Designing a minibinder against a Moraxella helix-hairpin-helix protein

The target is the helix-hairpin-helix DNA-binding motif class 1 domain-containing protein from Moraxella lincolnii.

Target sequence: MVVIIATINAMLTYTPLMLTSLLKSDCMQYDEQHRPMVNINRADEATLTTLEGIGSSKAQAIILYREMFGGFANVDELAKVKGIGQKTVDNNRDRLSVID

Starting binder sequence: SIDRRVDRAIDRIIAIVRRHNPGGSLGSPAAQRRIDELVDMYFDETGEKNNPRFLALFDRRLRARLAAAA

The predicted pose of the binder on its target:
């Protein structure tokens, strides 16, 4: 009886914890409809690499581009960076901004 | 003027390279790779690659700046 109750409680405890972790993951995916924009004029290299198709090399190139030309006037100018095409811009468009 | 545009571009490139390589020589392999990246980026963006007077002056002045810094 006590062993069965402890086992059920452990499953309920671990299962809610695992469900909480899955719900945290689902809530974070759910909350990603409000996910923060990436401001390409201000974001650091680490933040830029969270964009799909943007690795460390391309993130560094984004930073150099904005330093060279004073920033991006609009998100479509991101495609002017070598190795970043319009497809990459379009794939990330819902997360890109040039203003806070 | 061409002179001002050339000098401004070179000043900007050198300033960026020095910022990313503090205390380092402009002649180092890392600095040279960065300069080449920024030069390519500048000419791709501005279209000055179609301006032979700009190209000749830029090349001459950049090389002089790098030689003086060596």
């Amino acid at each position: 009886m006590v062993v069965i109750i402890a086992t059920i409680n452990a499953m309920l405890t671990y299962t809610p914890l695992m469900l909480t972790s899955l719900l945290k993951s689902d809530c974070m995916q759910y909350d990603e409809q409000h996910r923060p924009m990436v401001n390409i004029n201000r974001a650091d290299e680490a933040t830029l690499t969270t964009l799909e198709g943007i690795g460390s090399s391309k993130a560094q190139a984004i930073i150099l581009y904005r330093e060279m030309f004073g920033g991006f006037a609009n998100v479509d100018e991101l495609a002017k960076v070598k190795g970043i095409g319009q497809k990459t811009v379009d794939n990330n468009r819902d997360r890109l901004s040039v203003i806070d | 003027s061409i002179d001002r545009r050339v000098d401004r571009a070179i000043d900007r490139i050198i300033a960026i390279v020095r910022r990313h390589n503090p205390g380092g020589s402009l002649g180092s392999p890392a600095a040279q790779r960065r300069i080449d990246e920024l030069v390519d980026m500048y000419f791709d963006e501005t279209g000055e690659k179609n301006n032979p007077r700009f190209l000749a002056l830029f090349d001459r002045r950049l090389r002089a700046r790098l030689a003086a810094a060596a």

Every structure and every effect on binding described here is a computed prediction, not a measurement.

Q: With the starting binder as the template, what comes of asparagine in place of Arg34 and glutamine in place of Ala70?

A: The modelled interface improves, and this design becomes the template. Position 34, on the binder's second helix, now only grazes target Leu64, while binder Leu38 reaches target Met68 and binder Met41 reaches target Ala61. That nonpolar packing may outweigh the salt bridge lost between binder Arg19 and target Glu67. Position 70 makes no lasting contact, but neither mutation is tested alone.

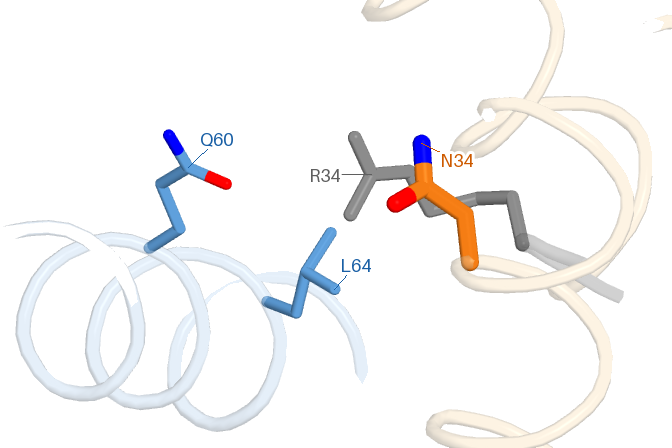
Asparagine (orange) in place of Arg34 (gray), with target Gln60 and Leu64 (blue). In every panel, a dashed line is a polar contact in that particular model; the description keeps to bonds found in a majority of the models.

Q: What about methionine in place of Ala9 and alanine in place of Ile16, both on the binder's first helix?

A: The pair is computed to be strongly unfavorable, and the binder cannot be placed reliably. In the template, Ile16 rests against target Glu67 and Met68, while Ala9 just brushes that methionine. Lost packing at 16 or crowding at 9 could be responsible.

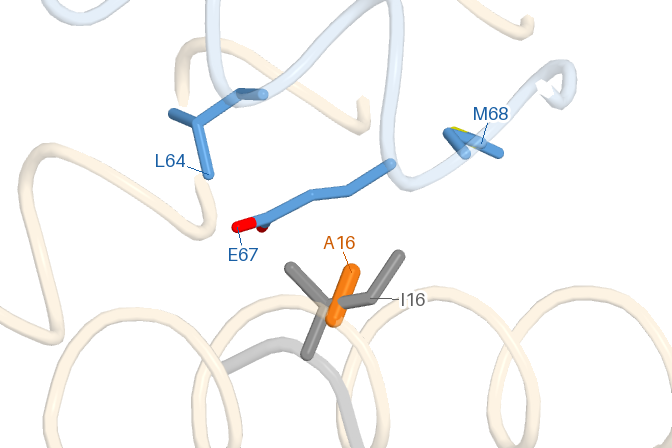
Alanine in place of Ile16, with target Leu64, Glu67 and Met68.

Q: How does the binder fare with serine in place of Asp40 and glycine in place of Tyr42?

A: The modelled interface deteriorates sharply. The tyrosine ring lies against target Met68, which glycine scarcely reaches, and position 40 has no stable contact either way. Glycine probably leaves a gap and may also loosen the second helix.

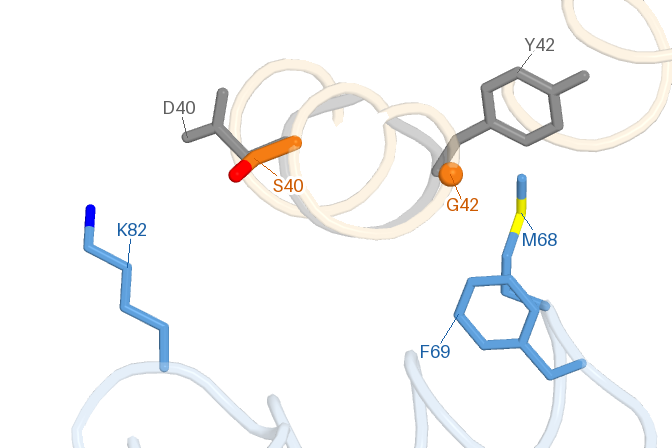
Glycine in place of Tyr42 and serine in place of Asp40, with target Met68, Phe69 and Lys82.

Q: What if the binder has proline in place of Ile16 and glutamate in place of Met41?

A: This is computed to be highly unfavorable, leaving no trustworthy binding arrangement. The template's Met41 nestles among target Ala61, Leu64, Tyr65 and Phe69, a largely nonpolar patch where burying a charge should be costly. Proline, for its part, may distort the first helix.

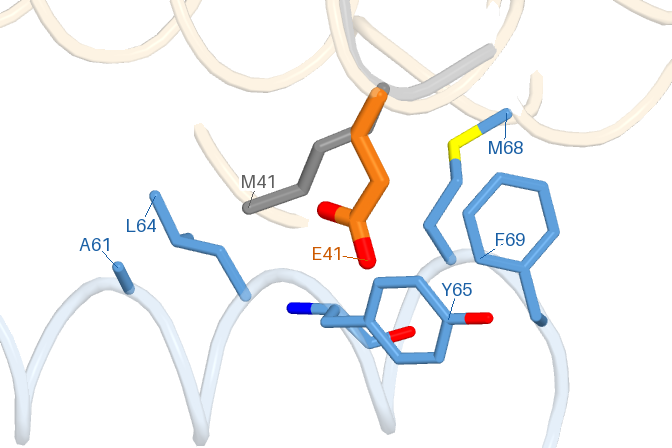
Glutamate in place of Met41, overlaid on the template's pose, with target Ala61, Leu64, Tyr65 and Phe69.

Q: What follows from arginine in place of Ile16 and lysine in place of Arg19 in the binder?

A: The modelled interface deteriorates greatly, and the binder's position becomes uncertain. The template's Arg19 only skims target Glu67, whereas its Ile16 sits against target Glu67 and Met68. A long, charged side chain at 16 is therefore the likelier problem, though the mutations are not separated.

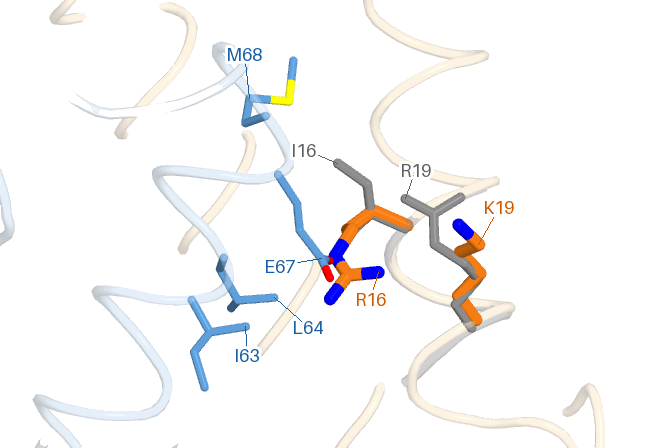
Arginine in place of Ile16 and lysine in place of Arg19, overlaid on the template's pose, with target Glu67 and Met68.

Q: How does the binder respond to phenylalanine in place of Tyr42 and aspartate in place of Glu45?

A: The design is computed to be unfavorable. Phenylalanine keeps the contact with target Met68. The shorter aspartate still meets target Phe69 but loses glutamate's hydrogen bond to target Tyr65 and salt bridge to target Lys80, suggesting that it covers this patch too thinly.

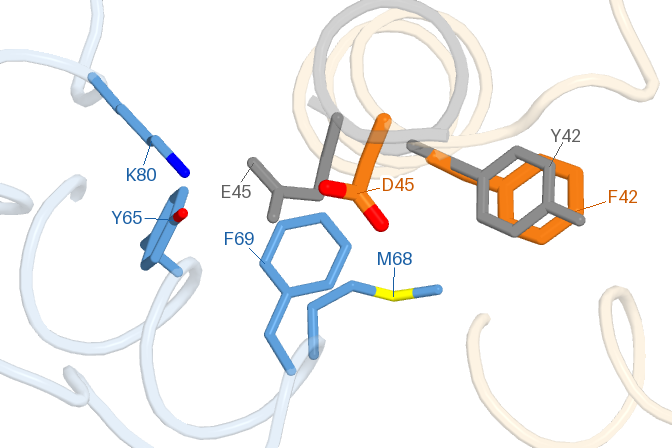
Aspartate in place of Glu45 and phenylalanine in place of Tyr42, with target Tyr65, Met68, Phe69 and Lys80.

Q: What about methionine in place of Glu37 and leucine in place of Met41, on the binder's second helix?

A: The modelled interface deteriorates severely. Position 37 touches target Ala61 and Leu64 as before. Leucine at 41 keeps target Tyr65 but loses Ala61, Leu64 and Phe69, so methionine's length and flexibility seem to matter beyond its being nonpolar.

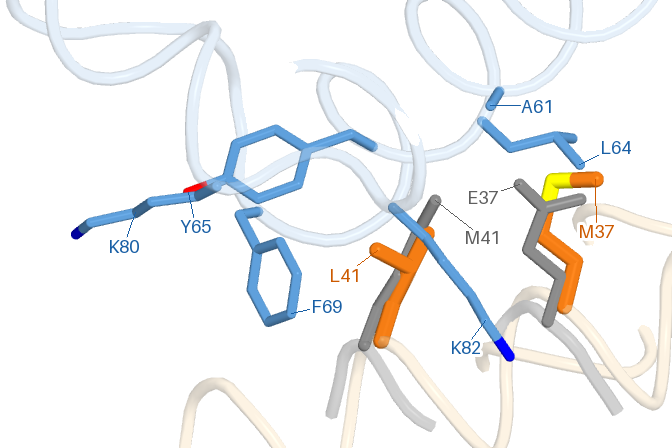
Leucine in place of Met41 and methionine in place of Glu37, with target Ala61, Leu64, Tyr65 and Phe69.

Q: What if the binder has isoleucine in place of Asn34 and valine in place of Glu45?

A: The pair is computed to be favorable, and both mutations join Gln70 in the new template. Isoleucine settles against target Leu64, which asparagine hardly reaches. Valine gives up glutamate's hydrogen bond and salt bridge but fits against target Tyr65, Phe69 and Lys80. Nonpolar packing plausibly suits both sites, though the credit cannot be divided. Elsewhere, binder Tyr42 reaches target Phe69, and target Glu67 gains a backbone hydrogen bond from binder Arg12 and a salt bridge with binder Arg19.

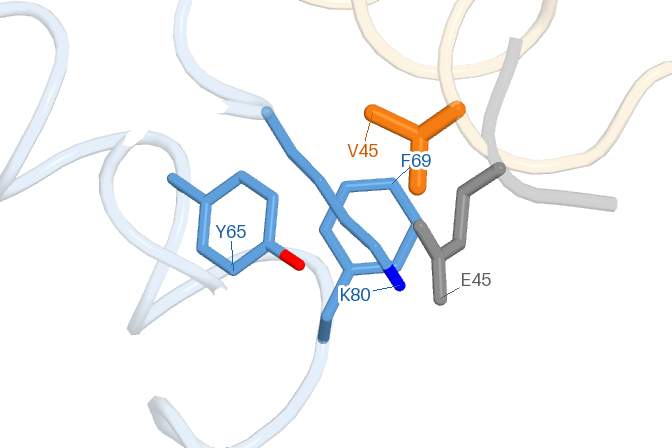
Valine in place of Glu45, with target Tyr65, Phe69 and Lys80.

Q: How does this template take glutamine in place of Met41 and arginine in place of Pro52?

A: The modelled interface deteriorates. Glutamine hydrogen-bonds to the backbone of target Ala61 and keeps target Tyr65, but lets go of target Leu64 and Phe69. The polar bond apparently does not repay the lost packing. Position 52, on the binder's third helix, makes no lasting contact.

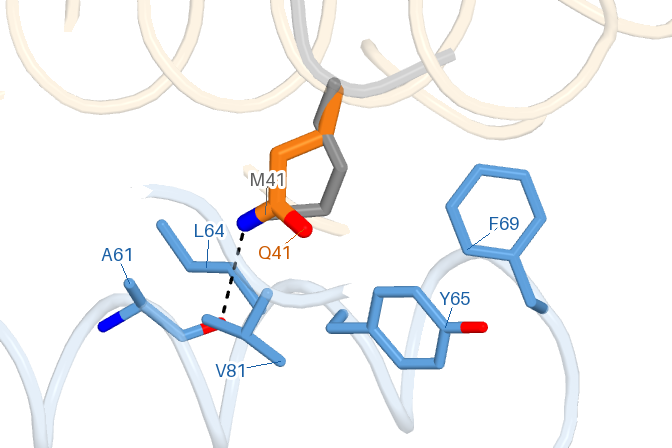
Glutamine in place of Met41, with target Ala61, Leu64, Tyr65 and Phe69.

Q: And glutamine in place of Met41 with alanine in place of Arg65, on the binder's third helix?

A: This too is computed to be unfavorable. Binder position 65 stays off the interface, while glutamine makes the same trade of packing for a hydrogen bond. As in the previous design, binder Val45 loses target Lys80. The repetition points toward the shared mutation.

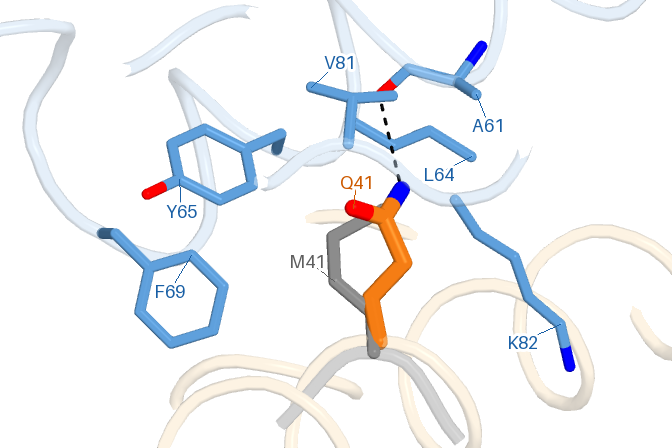
Glutamine in place of Met41, with target Ala61, Tyr65, Phe69 and Lys82.

Q: What happens to the binder with glycine in place of Ala31 and glutamine in place of Met41?

A: Here the modelled interface deteriorates steeply. Glutamine behaves as before, and position 31 has no stable target contact, so the contacts do not explain the larger loss. Glycine may destabilize the second helix.

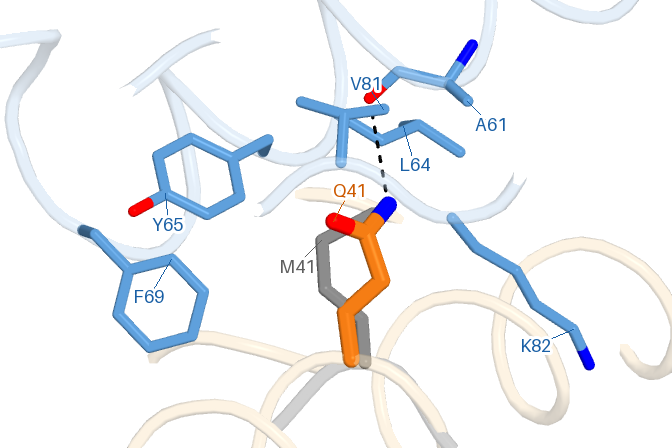
Glutamine in place of Met41, beside target Ala61, Leu64, Tyr65 and Phe69.

Q: What of glutamine in place of Met41 together with glutamine in place of Arg63 in the binder?

A: The combination is computed to be unfavorable. Binder position 63, on the third helix, does not engage the target, and Gln41 again loses target Leu64 and Phe69. A salt bridge from binder Asp40 to target Lys82, also present in the preceding Gln41 designs, seems not to compensate.

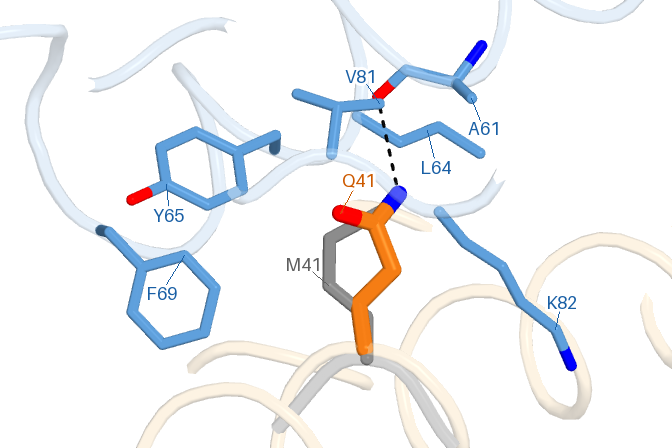
Glutamine in place of Met41, with target Leu64, Tyr65, Phe69 and Lys82.

Q: How do aspartate in place of Val45 and lysine in place of Thr46 fare on the binder's second helix?

A: The modelled interface deteriorates greatly. Both positions still touch target Phe69, but binder Tyr42 no longer does. Aspartate forms a salt bridge with target Lys80 yet loses target Tyr65, as the earlier aspartate does, hinting that covering this ring matters more than pairing charges.

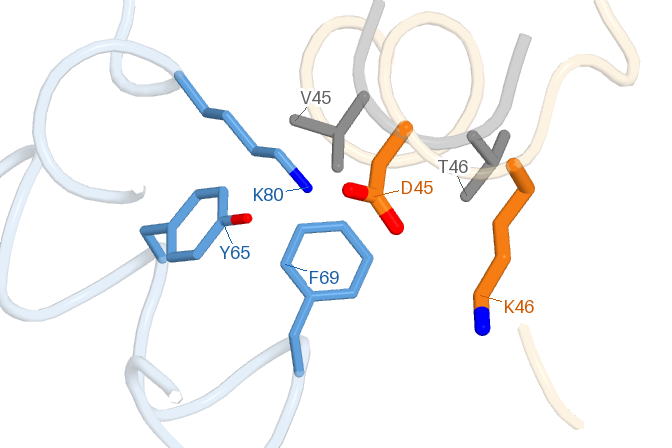
Aspartate in place of Val45 and lysine in place of Thr46, with target Tyr65, Phe69 and Lys80.

Q: What if the binder carries valine in place of Ile13 and alanine in place of Leu38?

A: These mutations are computed to be unfavorable. Valine preserves the contact with target Met68, but alanine only brushes target Leu64 and Met68, where leucine fits closely. Binder His20 and Glu37 also lose target Leu64, so thinner nonpolar coverage is a likely cause.

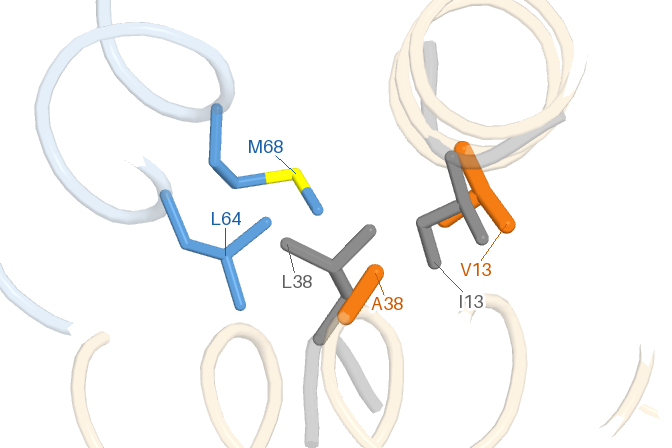
Alanine in place of Leu38 and valine in place of Ile13, with target Leu64 and Met68.

Q: What comes of leucine in place of Arg12 and phenylalanine in place of Tyr42 in the binder?

A: The modelled interface deteriorates sharply. Both positions stay against target Met68, but leucine cannot make arginine's hydrogen bond to the backbone of target Glu67, and phenylalanine lacks tyrosine's contact with target Phe69. Either loss may contribute.

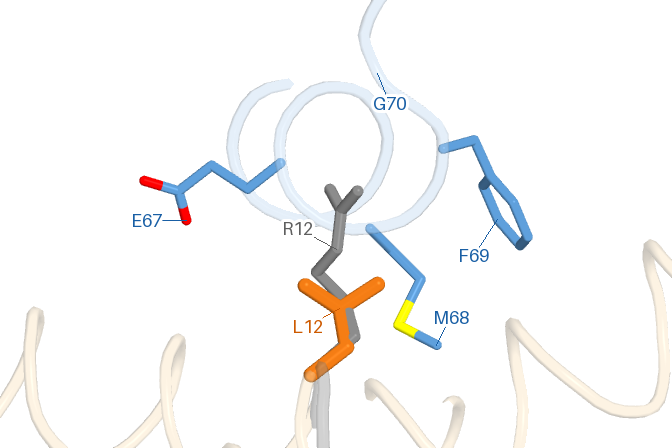
Leucine in place of Arg12, with target Glu67, Met68 and Phe69.

Q: How does the binder do with leucine in place of Glu37 and glutamine in place of Met41?

A: The result is computed to be unfavorable. Leucine keeps target Leu64 and adds target Ala61 and Lys82. Glutamine now hydrogen-bonds to that lysine's backbone but once more gives up target Leu64 and Phe69, which the new contacts apparently cannot offset.

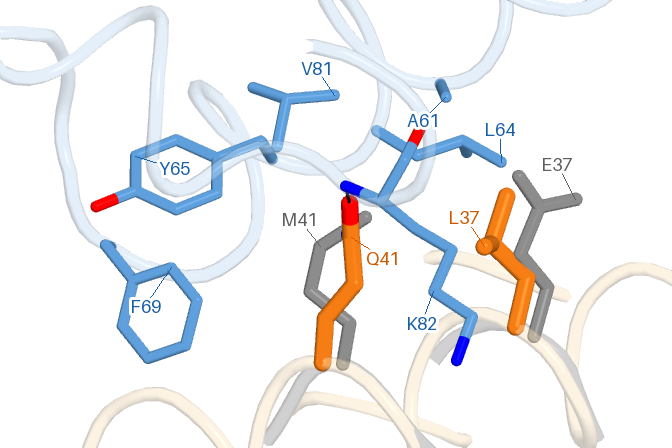
Glutamine in place of Met41 and leucine in place of Glu37, with target Ala61, Leu64, Tyr65 and Lys82.

Q: What about valine in place of Leu38 and tryptophan in place of Met41 in the binder?

A: The modelled interface deteriorates drastically, with no dependable placement of the binder. In the template, these positions together cover target Leu64, Tyr65, Met68 and Phe69. Tryptophan may be too bulky there, or valine too short.

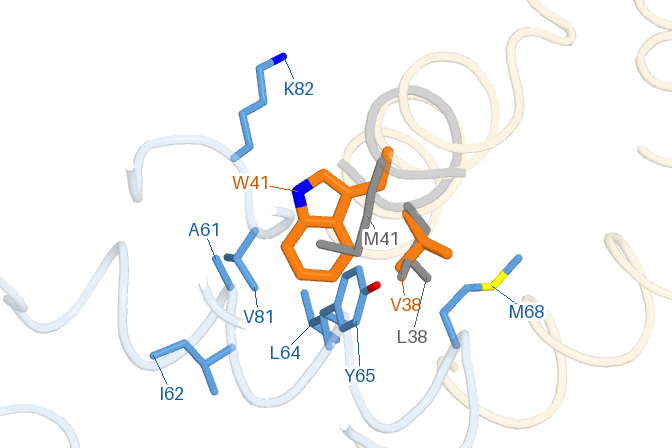
Tryptophan in place of Met41 and valine in place of Leu38, with target Leu64, Tyr65 and Met68.

Q: What happens with tryptophan in place of Arg12 and tyrosine in place of His20, on the binder's first helix?

A: The design is computed to be very unfavorable, and how it would dock is unclear. The template's Arg12 and His20 both hydrogen-bond to target Glu67 while touching target Met68 and Leu64, respectively. Large aromatic rings may disrupt those bonds or crowd the site.

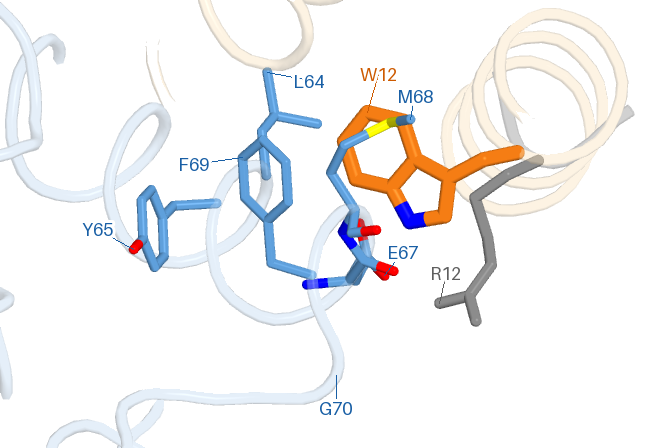
Tryptophan in place of Arg12, overlaid on the template's pose, with target Glu67, Met68 and Phe69.

The best design overall has isoleucine in place of Arg34, valine in place of Glu45 and glutamine in place of Ala70. Its modelled interface is confidently predicted and improves greatly on the start.

Final binder sequence: SIDRRVDRAIDRIIAIVRRHNPGGSLGSPAAQRIIDELVDMYFDVTGEKNNPRFLALFDRRLRARLAAAQ

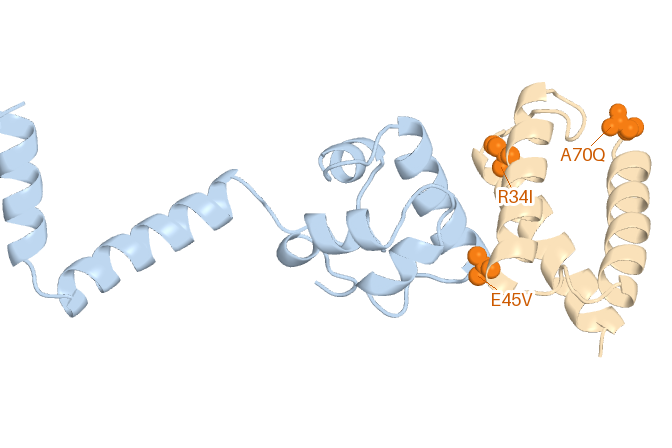
The final complex, with the target pale blue, the binder pale orange and the mutated side chains as orange spheres.

The predictions favor a binder whose first two helices cover target Leu64, Tyr65, Met68 and Phe69 with well-fitted nonpolar side chains. On the binder, that means flexible methionine at 41, isoleucine at 13, 16 and 34, leucine at 38, tyrosine at 42 and valine at 45. Alongside this patch, binder Arg12, Arg19 and His20 supply polar partners for target Glu67.

Since mutations come in pairs, individual roles remain inferences, with Met41 the best supported. The predictions argue against polar, branched or bulky replacements at binder position 41, aspartate at 45, much smaller side chains at 16, 38 or 42, a charge at 16, and new glycine or proline in the contacting helices. They also favor keeping the hydrogen bonds to target Glu67, and not trading nonpolar packing for an extra polar bond.